The target was a Campylobacter protein annotated as a beta-lactamase, possibly a single domain of it. The site was a largely helical surface with adjoining loops, mixing tyrosines and small hydrophobic residues with glutamines and lysines.

Target sequence: MRAVSRGEWANAVQYFTAACYNYNDNEAGSCKELGVIYEYGKGGAGPQRVKKNDALSKQAYAQCCKKSGGLMRECCKKVGK

Starting antibody Fv: VH: QVQLLESGAVLARPGTSVKISCKASGFTFTGDITHWVKQRPGQGLEWIGGNDEVLGEKMYDPKFQGRVTITADTSTSTVFMELSSLRSEDTAVYYCARGTPGGILYWGQGTLVTVSS VL: DIQMTQSPSSLSASVGDRVTITCKASQDISYLLSWYQQKPEKAPKSLIYYTNILADGVPSRFSGSGSGTDYTLTISSLQPEDFATYYCLQLDEEPATFGGGTKVEIK

Predicted complex (target, then binder):
């Protein structure tokens, strides 16, 4: 998704949310990206700001771990697996 | 597609308890959040609480936390809400709902609970 | 608790009109705002989640926008079947909270 490379963080979150919570596939990478964005917050005070959100980060990493079948260890470690 | 089927209407006395079931059928959302939503006659929607099956966490509005218990049975795709110490203001339709962290996607048909004095 | 102020509380409009409903949160809810339609004696129906993602099967005349504290549901060309009450919901902080609702009446 090109929005991250251009610093369009709010747009990136919209795309990653749609992809991560698409239950018709096992694509986990969008969930990982979403987890990272919420873990740290992105975009400072700008119009594309996404505030840090530990609960949403944890949920995204948990979905990443689940969709990857446990194979994305960086995601699973974030939720104690 | 996913369907949420709630248990039938209840007529209850004050001071008793009610337990409502919500069964998901069709496609299973094992990573979803289940919500419970109250609607009194002629009034708006009120969030009661929920169950995050991915994190194994339960959530409650503090106004209900002492009287509401949410449980789940993942082997039957069923979530339950028990409301104790019933009062007349608990007369309402109770919806189960399921969704993502960004919003609810599916709604049950609602369970009418009538508390008669 | 996050207070959701939904306006207007009711409106009347003609078929074909553009309708705008707003929700204002008491604090930044970071796009975690969704919209629901409810017809009399029926369960709510999901329209939009995460500010602007259209739920499956929802007509493209429905759209959502907003950021921070201010969010909008737009119906670009009102249809007779759009007679309903509309609610917003924030999911940023527990407890989740609904707006008070907007009753849309069609002339």
């Amino acid at each position: 998704m090109r929005a991250v490379s251009r610093g369009e963080w709010a747009n990136a979150v919209q795309y990653f949310t749609a992809a991560c919570y698409n239950y018709n596939d096992n694509e986990a990478g969008s969930c990982k990206e979403l987890g990272v964005i919420y873990e740290y917050g992105k975009g400072g005070a700008g119009p594309q700001r996404v505030k840090k959100n530990d609960a949403l980060s944890k949920q995204a990493y948990a979905q990443c771990c689940k969709k990857s079948g446990g194979l994305m260890r960086e995601c699973c470690k974030k939720v104690g697996k | 597609q996913v369907q949420l089927l709630e248990s039938g209407a209840v007529l209850a006395r004050p001071g008793t308890s009610v337990k409502i079931s919500c069964k998901a059928s069709g496609f299973t959302f094992t990573g979803d959040i289940t919500h419970w939503v109250k609607q009194r006659p002629g009034q708006g929607l009120e969030w009661i609480g929920g169950n995050d099956e991915v994190l194994g966490e339960k959530m409650y509005d503090p106004k209900f936390q002492g009287r509401v218990t949410i449980t789940a049975d993942t082997s039957t795709s069923t979530v339950f809400m028990e409301l104790s110490s019933l009062r007349s203001e608990d007369t309402a339709v109770y919806y189960c709902a399921r969704g993502t962290p960004g919003g609810i996607l599916y709604w049950g048909q609602g369970t009418l609970v009538t508390v008669s004095s | 608790d996050i207070q959701m102020t939904q306006s207007p509380s009711s409106l009347s409009a003609s078929v074909g009109d553009r309708v705008t409903i707003t929700c204002k949160a008491s604090q930044d809810i970071s796009y975690l705002l969704s919209w629901y339609q409810q017809k009399p004696e029926k369960a709510p129906k999901s329209l939009i989640y995460y500010t602007n993602i259209l739920a499956d099967g929802v007509p493209s005349r429905f759209s959502g926008s907003g950021s921070g504290t201010d969010y909008t549901l737009t119906i670009s060309s009102l249809q007779p079947e759009d007679f309903a009450t509309y609610y917003c919901l924030q999911l940023d902080e527990e407890p989740a909270t609904f707006g008070g609702g907007t009753k849309v009446e069609i002339k």

All structures and effects on binding here came from computational prediction, and none was measured. Numbering runs sequentially along each chain, without an antibody numbering scheme.

In the starting model, the heavy chain lay against target Tyr21, Tyr23 and the helix running from Leu56 to Lys66. The light chain covered the target's Ala10 to Ala18 stretch and reached Tyr38, Lys51 and Leu56. This design was the first running best, and each variant was made from the running best of the time.

## Variant 1: CDR-L2

Upon light-chain Y50G, the complex was predicted to form less readily. Tyr50 had packed against target Val13 and Gln14 and hydrogen-bonded to target Tyr38. The variant could not be placed with confidence, but glycine has no side chain, so the loss of the ring's packing was a likely cause.

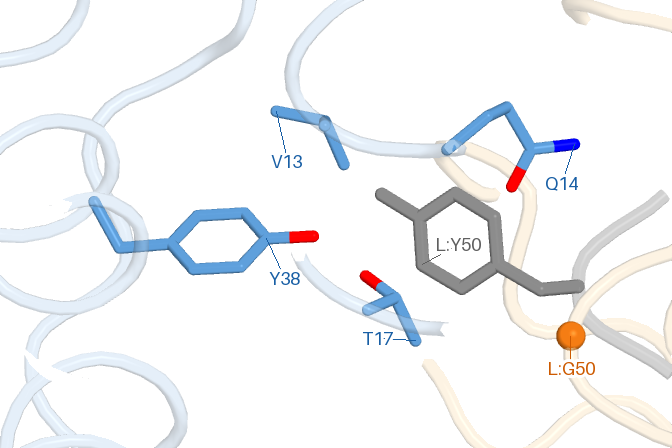
Light-chain Y50G with target Val13, Gln14, Thr17 and Tyr38, showing the old side chain in gray, the new in orange and the target's residues in blue. Each close-up shows one of several predicted models, with close polar atoms joined by dashes; the discussion ignores those that don't recur across predictions.

## Variant 2: CDR-H1, L2 and L3

Heavy-chain G31I+D32P with light-chain I53R+D92E was predicted to associate less readily than the running best. Heavy-chain Asp32 had packed on and hydrogen-bonded to target Tyr23, which Gly31 only grazed. Light-chain Ile53 had rested on target Ala18, and Asp92 had paired with target Lys51. Proline could not supply Asp32's hydrogen bond, but no reliable pose emerged and no single replacement could be blamed.

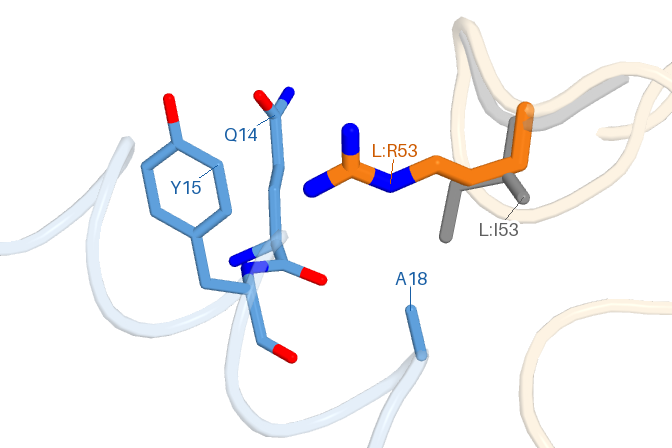
Light-chain I53R, laid onto the earlier pose, with target Gln14, Tyr15 and Ala18.

## Variant 3: CDR-H3

Heavy-chain L105Q came out as affinity-preserving in the prediction. Leu105 had no steady contact with the target, which may explain the tolerance, although the variant's own pose was uncertain. The running best kept leucine.

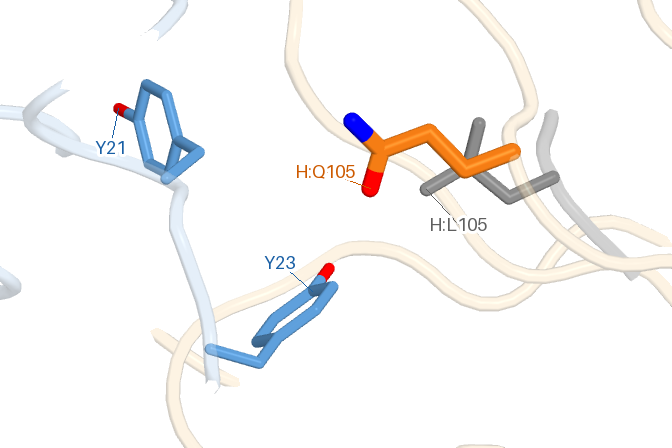
Heavy-chain L105Q with target Tyr21 and Tyr23.

## Variant 4: CDR-L2

Swapping in light-chain I53V left a weaker predicted binder. Ile53 had packed on target Ala18, and valine, one carbon smaller, may have fallen short of that helix. With no dependable pose for the variant, this remained an inference.

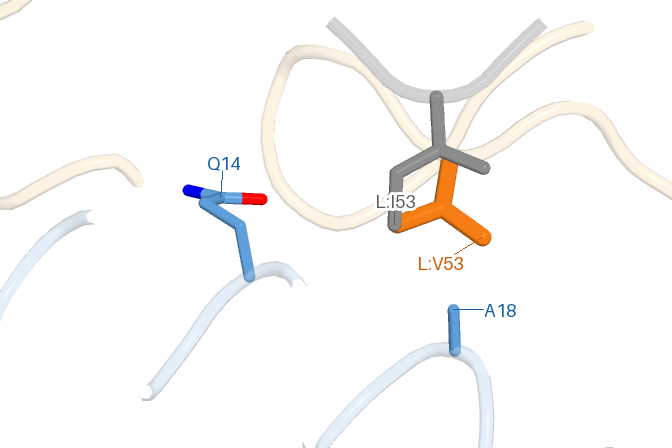
Light-chain I53V with target Gln14 and Ala18.

## Variant 5: CDR-H1

Introducing heavy-chain F29I gave no real shift in predicted binding, and it was not kept. Phe29 had only brushed target Tyr23, and isoleucine brushed Tyr23 and Asn24. The backbone hydrogen bond from neighboring heavy-chain Thr30 to target Lys66 disappeared, apparently at little cost.

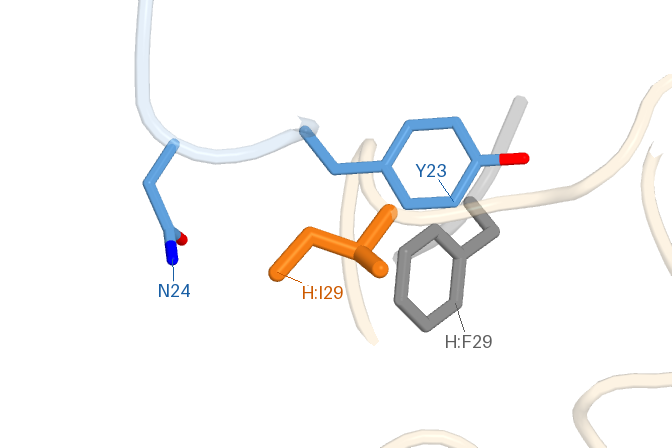
Heavy-chain F29I with target Tyr23 and Asn24.

## Variant 6: CDR-H1, H3 and L1

Upon heavy-chain T30Q+G31Q+P101F with light-chain I29W, the modelled complex formed less readily. Heavy-chain Thr30 had hydrogen-bonded to target Lys66, and Pro101 had nestled among target Tyr21, Leu56 and Gln59. The other two positions had made little or no contact. Every replacement added bulk, so crowding was plausible, but there was no trustworthy pose in which to locate it.

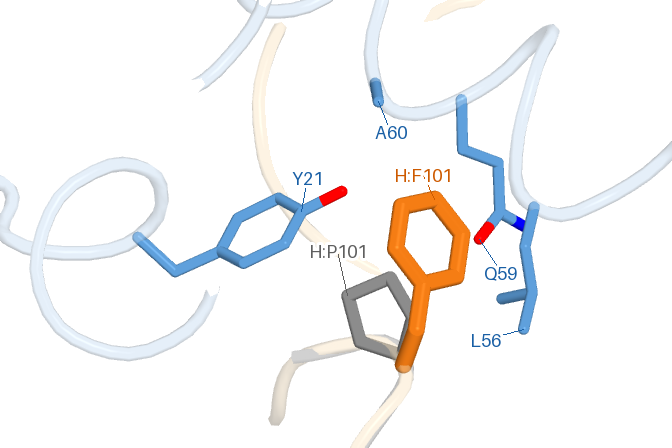
Heavy-chain P101F, laid onto the earlier pose, with target Tyr21, Leu56, Gln59 and Ala60.

## Variant 7: CDR-H1 and L2

Heavy-chain F27W+G31T+I33L with light-chain N52D was expected to associate less readily than the running best. The heavy-chain residues had made only glancing contacts, whereas light-chain Asn52 had hydrogen-bonded to target Gln14. Aspartate lacks asparagine's donor group, and the other replacements might have reshaped CDR-H1. The pose was too uncertain to separate these possibilities.

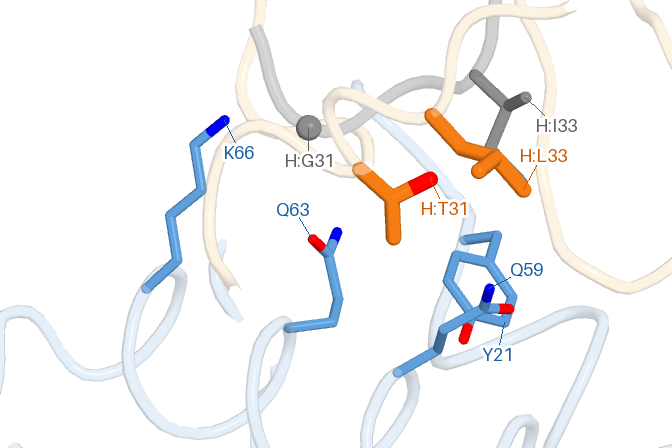
Heavy-chain G31T+I33L with target Tyr21, Gln59, Gln63 and Lys66.

## Variant 8: CDR-L3

Light-chain D92W was predicted to be strongly affinity-enhancing and became the running best. Asp92 had formed a salt bridge with target Lys51. Tryptophan instead packed against target Tyr38, Lys51, Asn53 and Leu56, with a backbone hydrogen bond to Asn53. An exposed salt bridge often contributes little because water competes for both partners, and burying a broad ring against aromatic and aliphatic surfaces was probably worth more.

The surroundings adjusted too. Light-chain Asp28 traded its backbone hydrogen bond to target Lys51 for packing. The hydrogen bonds from light-chain Tyr50 to target Tyr38 and from the heavy-chain Thr30 backbone to target Lys66 were lost.

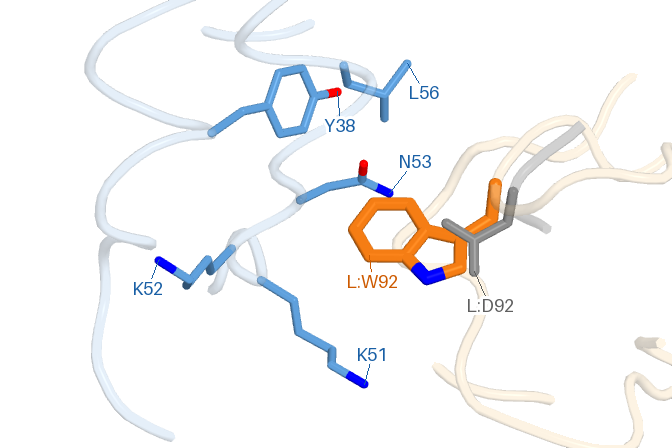
Light-chain D92W with target Tyr38, Lys51, Lys52, Asn53 and Leu56.

## Variant 9: CDR-L2

Swapping light-chain I53R into the Trp92 design left an about equally good predicted binder, so it was not adopted. Ile53 now packed on target Gln14, while arginine only skimmed Gln14 and Ala18. Its long aliphatic stem may have offered some cover that the shorter valine could not, although valine had been tried in the earlier background.

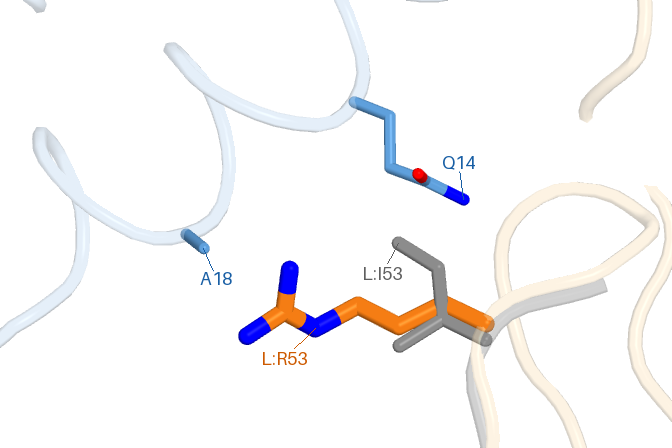
Light-chain I53R with target Gln14 and Ala18.

## Variant 10: CDR-H1, H2 and L1

Introducing heavy-chain G31N+L55F with light-chain D28Q+Y31E brought a steep decline in predicted binding, with no reliable pose. Heavy-chain Gly31 had been marginal, but Leu55 had fitted against target Lys58, Gln59 and Ala62. Light-chain Asp28 had packed on target Lys51, and Tyr31 had covered target Ala10 and hydrogen-bonded to the Pro47 backbone. Glutamate could replace neither that ring nor its donor hydroxyl, though its share of the loss was unknown.

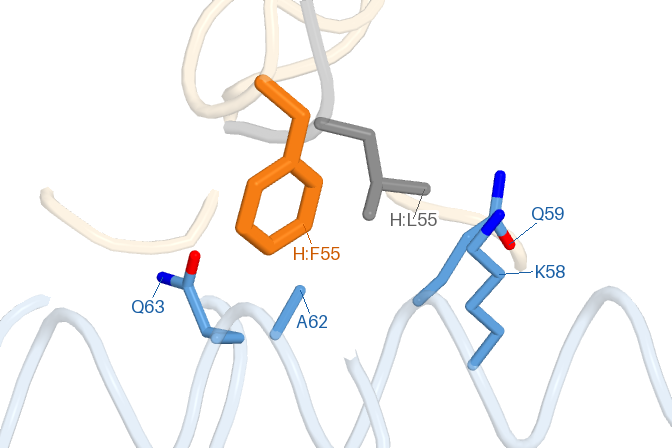
Heavy-chain L55F, laid onto the earlier pose, with target Lys58, Gln59, Ala62 and Gln63.

## Variant 11: CDR-H3

Upon heavy-chain T100N, the complex was predicted to form about as readily, and the running best stood. Threonine and asparagine both packed on target Tyr21, suggesting that this contact did not need threonine's branched shape.

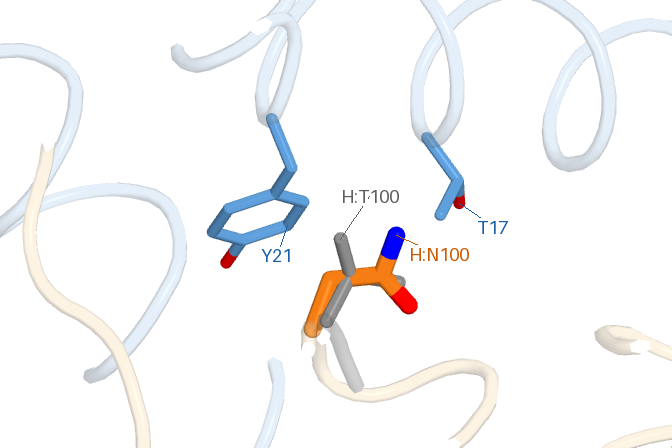
Heavy-chain T100N with target Thr17 and Tyr21.

## Variant 12: CDR-H1, H3, L1 and L2

Heavy-chain T30I+T100R with light-chain Y31G+Y50D was predicted to associate far less readily than the running best. Heavy-chain Thr30 had grazed target Tyr21 and Tyr23, and Thr100 had packed on Tyr21. The light chain lost both tyrosines covering target Ala10, Val13 and Gln14. That fitted the earlier cost of Y50G, but the pose was unresolved and the long, charged Arg100 could also have contributed.

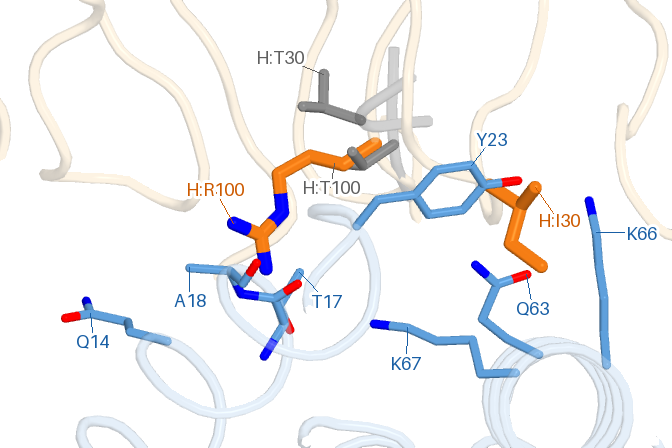
Heavy-chain T30I+T100R, laid onto the earlier pose, with target Gln14, Thr17, Ala18, Tyr23, Gln63, Lys66 and Lys67.

## Variant 13: CDR-H3

Heavy-chain L105Q, now in the Trp92 background, was computed to be affinity-preserving and was not kept. Neither leucine nor glutamine made steady contact with the target, consistent with a position outside the interface.

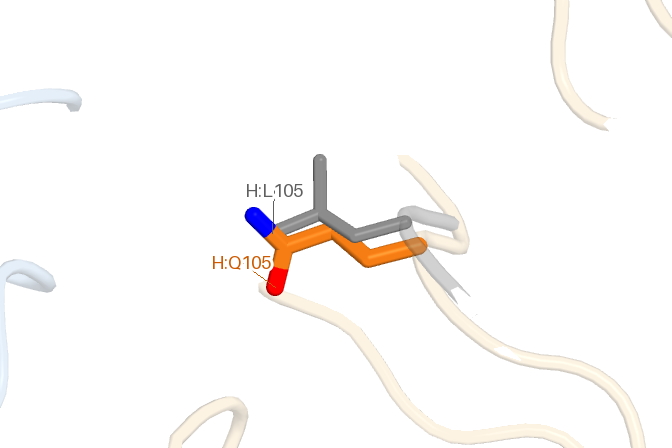
Heavy-chain L105Q, with no target residue close enough to be drawn.

## Variant 14: CDR-H1, H2 and L1

Swapping in heavy-chain F29M+D32S+L55T with light-chain Y31N left a much weaker predicted binder that could not be placed confidently. In the running best, heavy-chain Phe29 packed on target Tyr23 with a hydrogen bond between their backbones, and Asp32 formed a salt bridge with target Lys66. Serine removed that charge, while heavy-chain Thr55 and light-chain Asn31 offered less surface to the target's Lys58 helix and Ala10, respectively. Several losses may have added up.

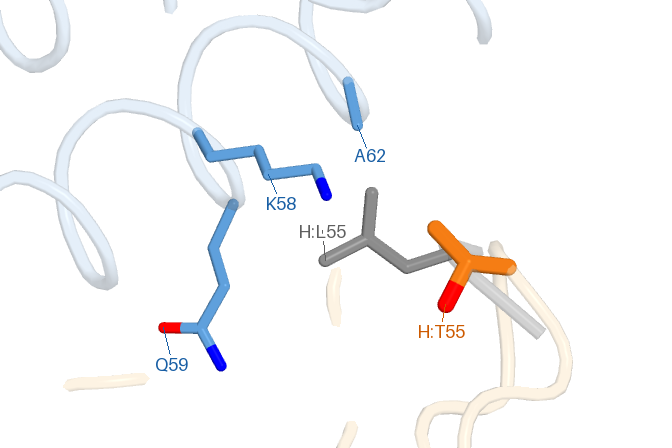
Heavy-chain L55T, laid onto the earlier pose, with target Lys58, Gln59 and Ala62.

## Variant 15: CDR-H1, H3, L1 and L2

Introducing heavy-chain T30D+G102D with light-chain Y31E+Y50G produced a large drop in predicted binding. Heavy-chain Thr30 had lightly touched target Tyr21 and Tyr23, and Gly102 had just reached target Thr17. Both light-chain rings over target Ala10, Val13 and Gln14 were again removed, and the new carboxylates may have been costly to bury. No credible pose was available to check either idea.

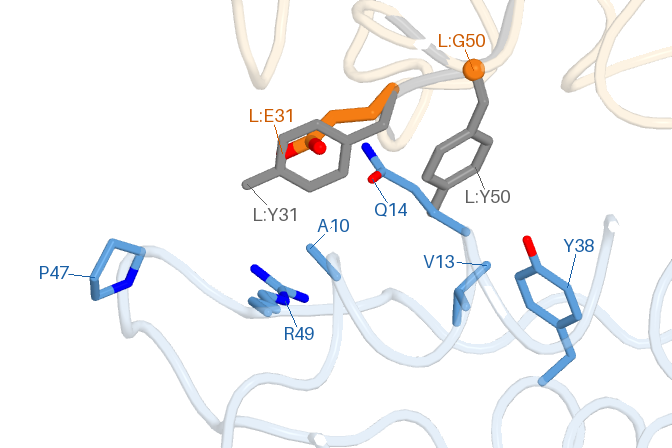
Light-chain Y31E+Y50G, laid onto the earlier pose, with target Ala10, Val13, Gln14, Tyr38, Pro47 and Arg49.

## Variant 16: CDR-H3

Upon heavy-chain T100D, the modelled complex formed about as readily, leaving the running best unchanged. Aspartate packed on target Tyr21 as threonine had, and neighboring heavy-chain Pro101 gained packing on target Leu56. The position seemed to accept small polar side chains, neutral or acidic.

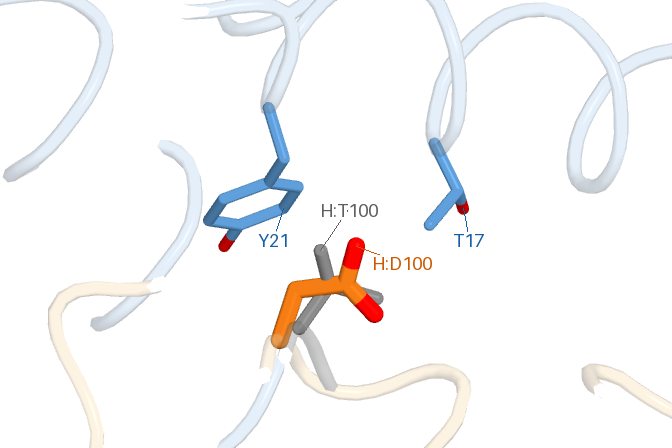
Heavy-chain T100D with target Thr17 and Tyr21.

## Variant 17: CDR-H1, H2 and H3

Heavy-chain D32H+V54L+L55S+T100V was predicted to associate far less readily than the running best. Asp32 had paired with target Lys66, Val54 and Leu55 had together covered the target helix from Lys58 to Lys66, and Thr100 had rested on target Tyr21. Losing the acid and altering both aliphatic side chains could have loosened the hold on that helix, but the pose was uncertain and the effects were inseparable.

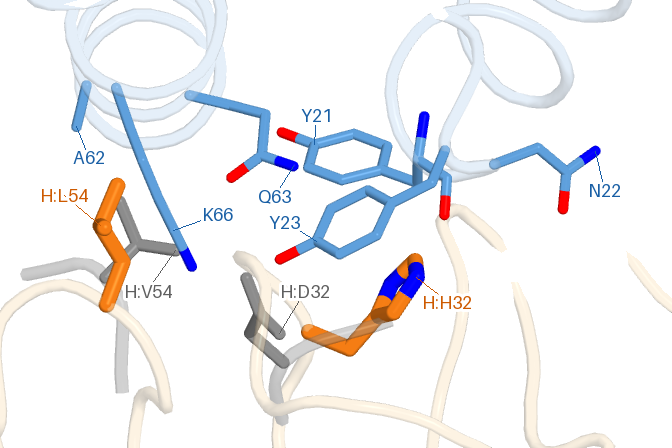
Heavy-chain V54L+D32H, laid onto the earlier pose, with target Tyr21, Asn22, Tyr23, Ala62, Gln63 and Lys66.

## Variant 18: CDR-H3 and L2

Heavy-chain T100N+G102A+G103E with light-chain I53R was predicted to be strongly affinity-enhancing and became the running best. Heavy-chain Asn100 still packed on target Tyr21, Ala102 grazed target Thr17 as glycine had, and position 103 still made no steady contact. Light-chain Arg53 packed on target Gln14 like isoleucine, while heavy-chain Val54 lost its packing on target Lys66.

These contacts did not explain the gain. T100N and I53R had each been neutral alone, which pointed to the glycine replacements or to the combination. Replacing adjacent glycines might have stiffened CDR-H3 in a useful conformation, but no variant isolated that effect.

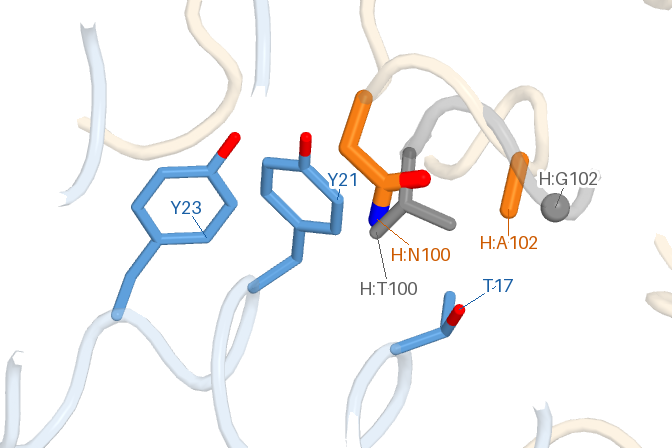
Heavy-chain T100N+G102A with target Thr17, Tyr21 and Tyr23.

## The final design

The overall best carried heavy-chain T100N+G102A+G103E and light-chain I53R+D92W. It was predicted to bind far better than the starting design, with a confidently modelled interface.

Final sequence: VH: QVQLLESGAVLARPGTSVKISCKASGFTFTGDITHWVKQRPGQGLEWIGGNDEVLGEKMYDPKFQGRVTITADTSTSTVFMELSSLRSEDTAVYYCARGNPAEILYWGQGTLVTVSS VL: DIQMTQSPSSLSASVGDRVTITCKASQDISYLLSWYQQKPEKAPKSLIYYTNRLADGVPSRFSGSGSGTDYTLTISSLQPEDFATYYCLQLWEEPATFGGGTKVEIK

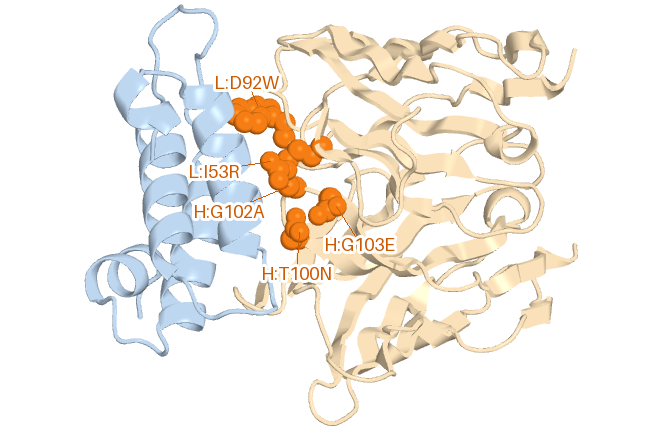
The whole final complex, with the target pale blue, the binder pale orange and the side chains that differ from the start as orange spheres.

## What the target wants

On the light chain, the predictions favored aromatic cover. The clearest case was tryptophan at 92, against target Tyr38, Lys51, Asn53 and Leu56, which outdid an acid paired with Lys51. They also favored tyrosine at 50 over target Val13 and Gln14 and, on evidence from combined replacements only, tyrosine at 31 by target Ala10 and Pro47. Near target Gln14, the final model retained a hydrogen-bonding Asn52, and position 53 accepted isoleucine or arginine.

On the heavy chain, the favored design placed Asp32 against target Tyr23 and Lys66, aliphatic Val54 and Leu55 on the helix around target Ala62, and Glu57 opposite target Lys58. None of these was varied alone. In CDR-H3, the predictions favored a small polar residue at 100 and the compact Pro101 against target Tyr21, with Ala102 and Glu103 supported only as part of their combination.

The predictions argued against stripping the light-chain tyrosines, shortening light-chain 53 to valine, or changing several established contacts at once. Although the site was rich in lysines, they gave no support to adding acids indiscriminately, and the one gain traceable to a single replacement came from exchanging a charge pair for broad packing.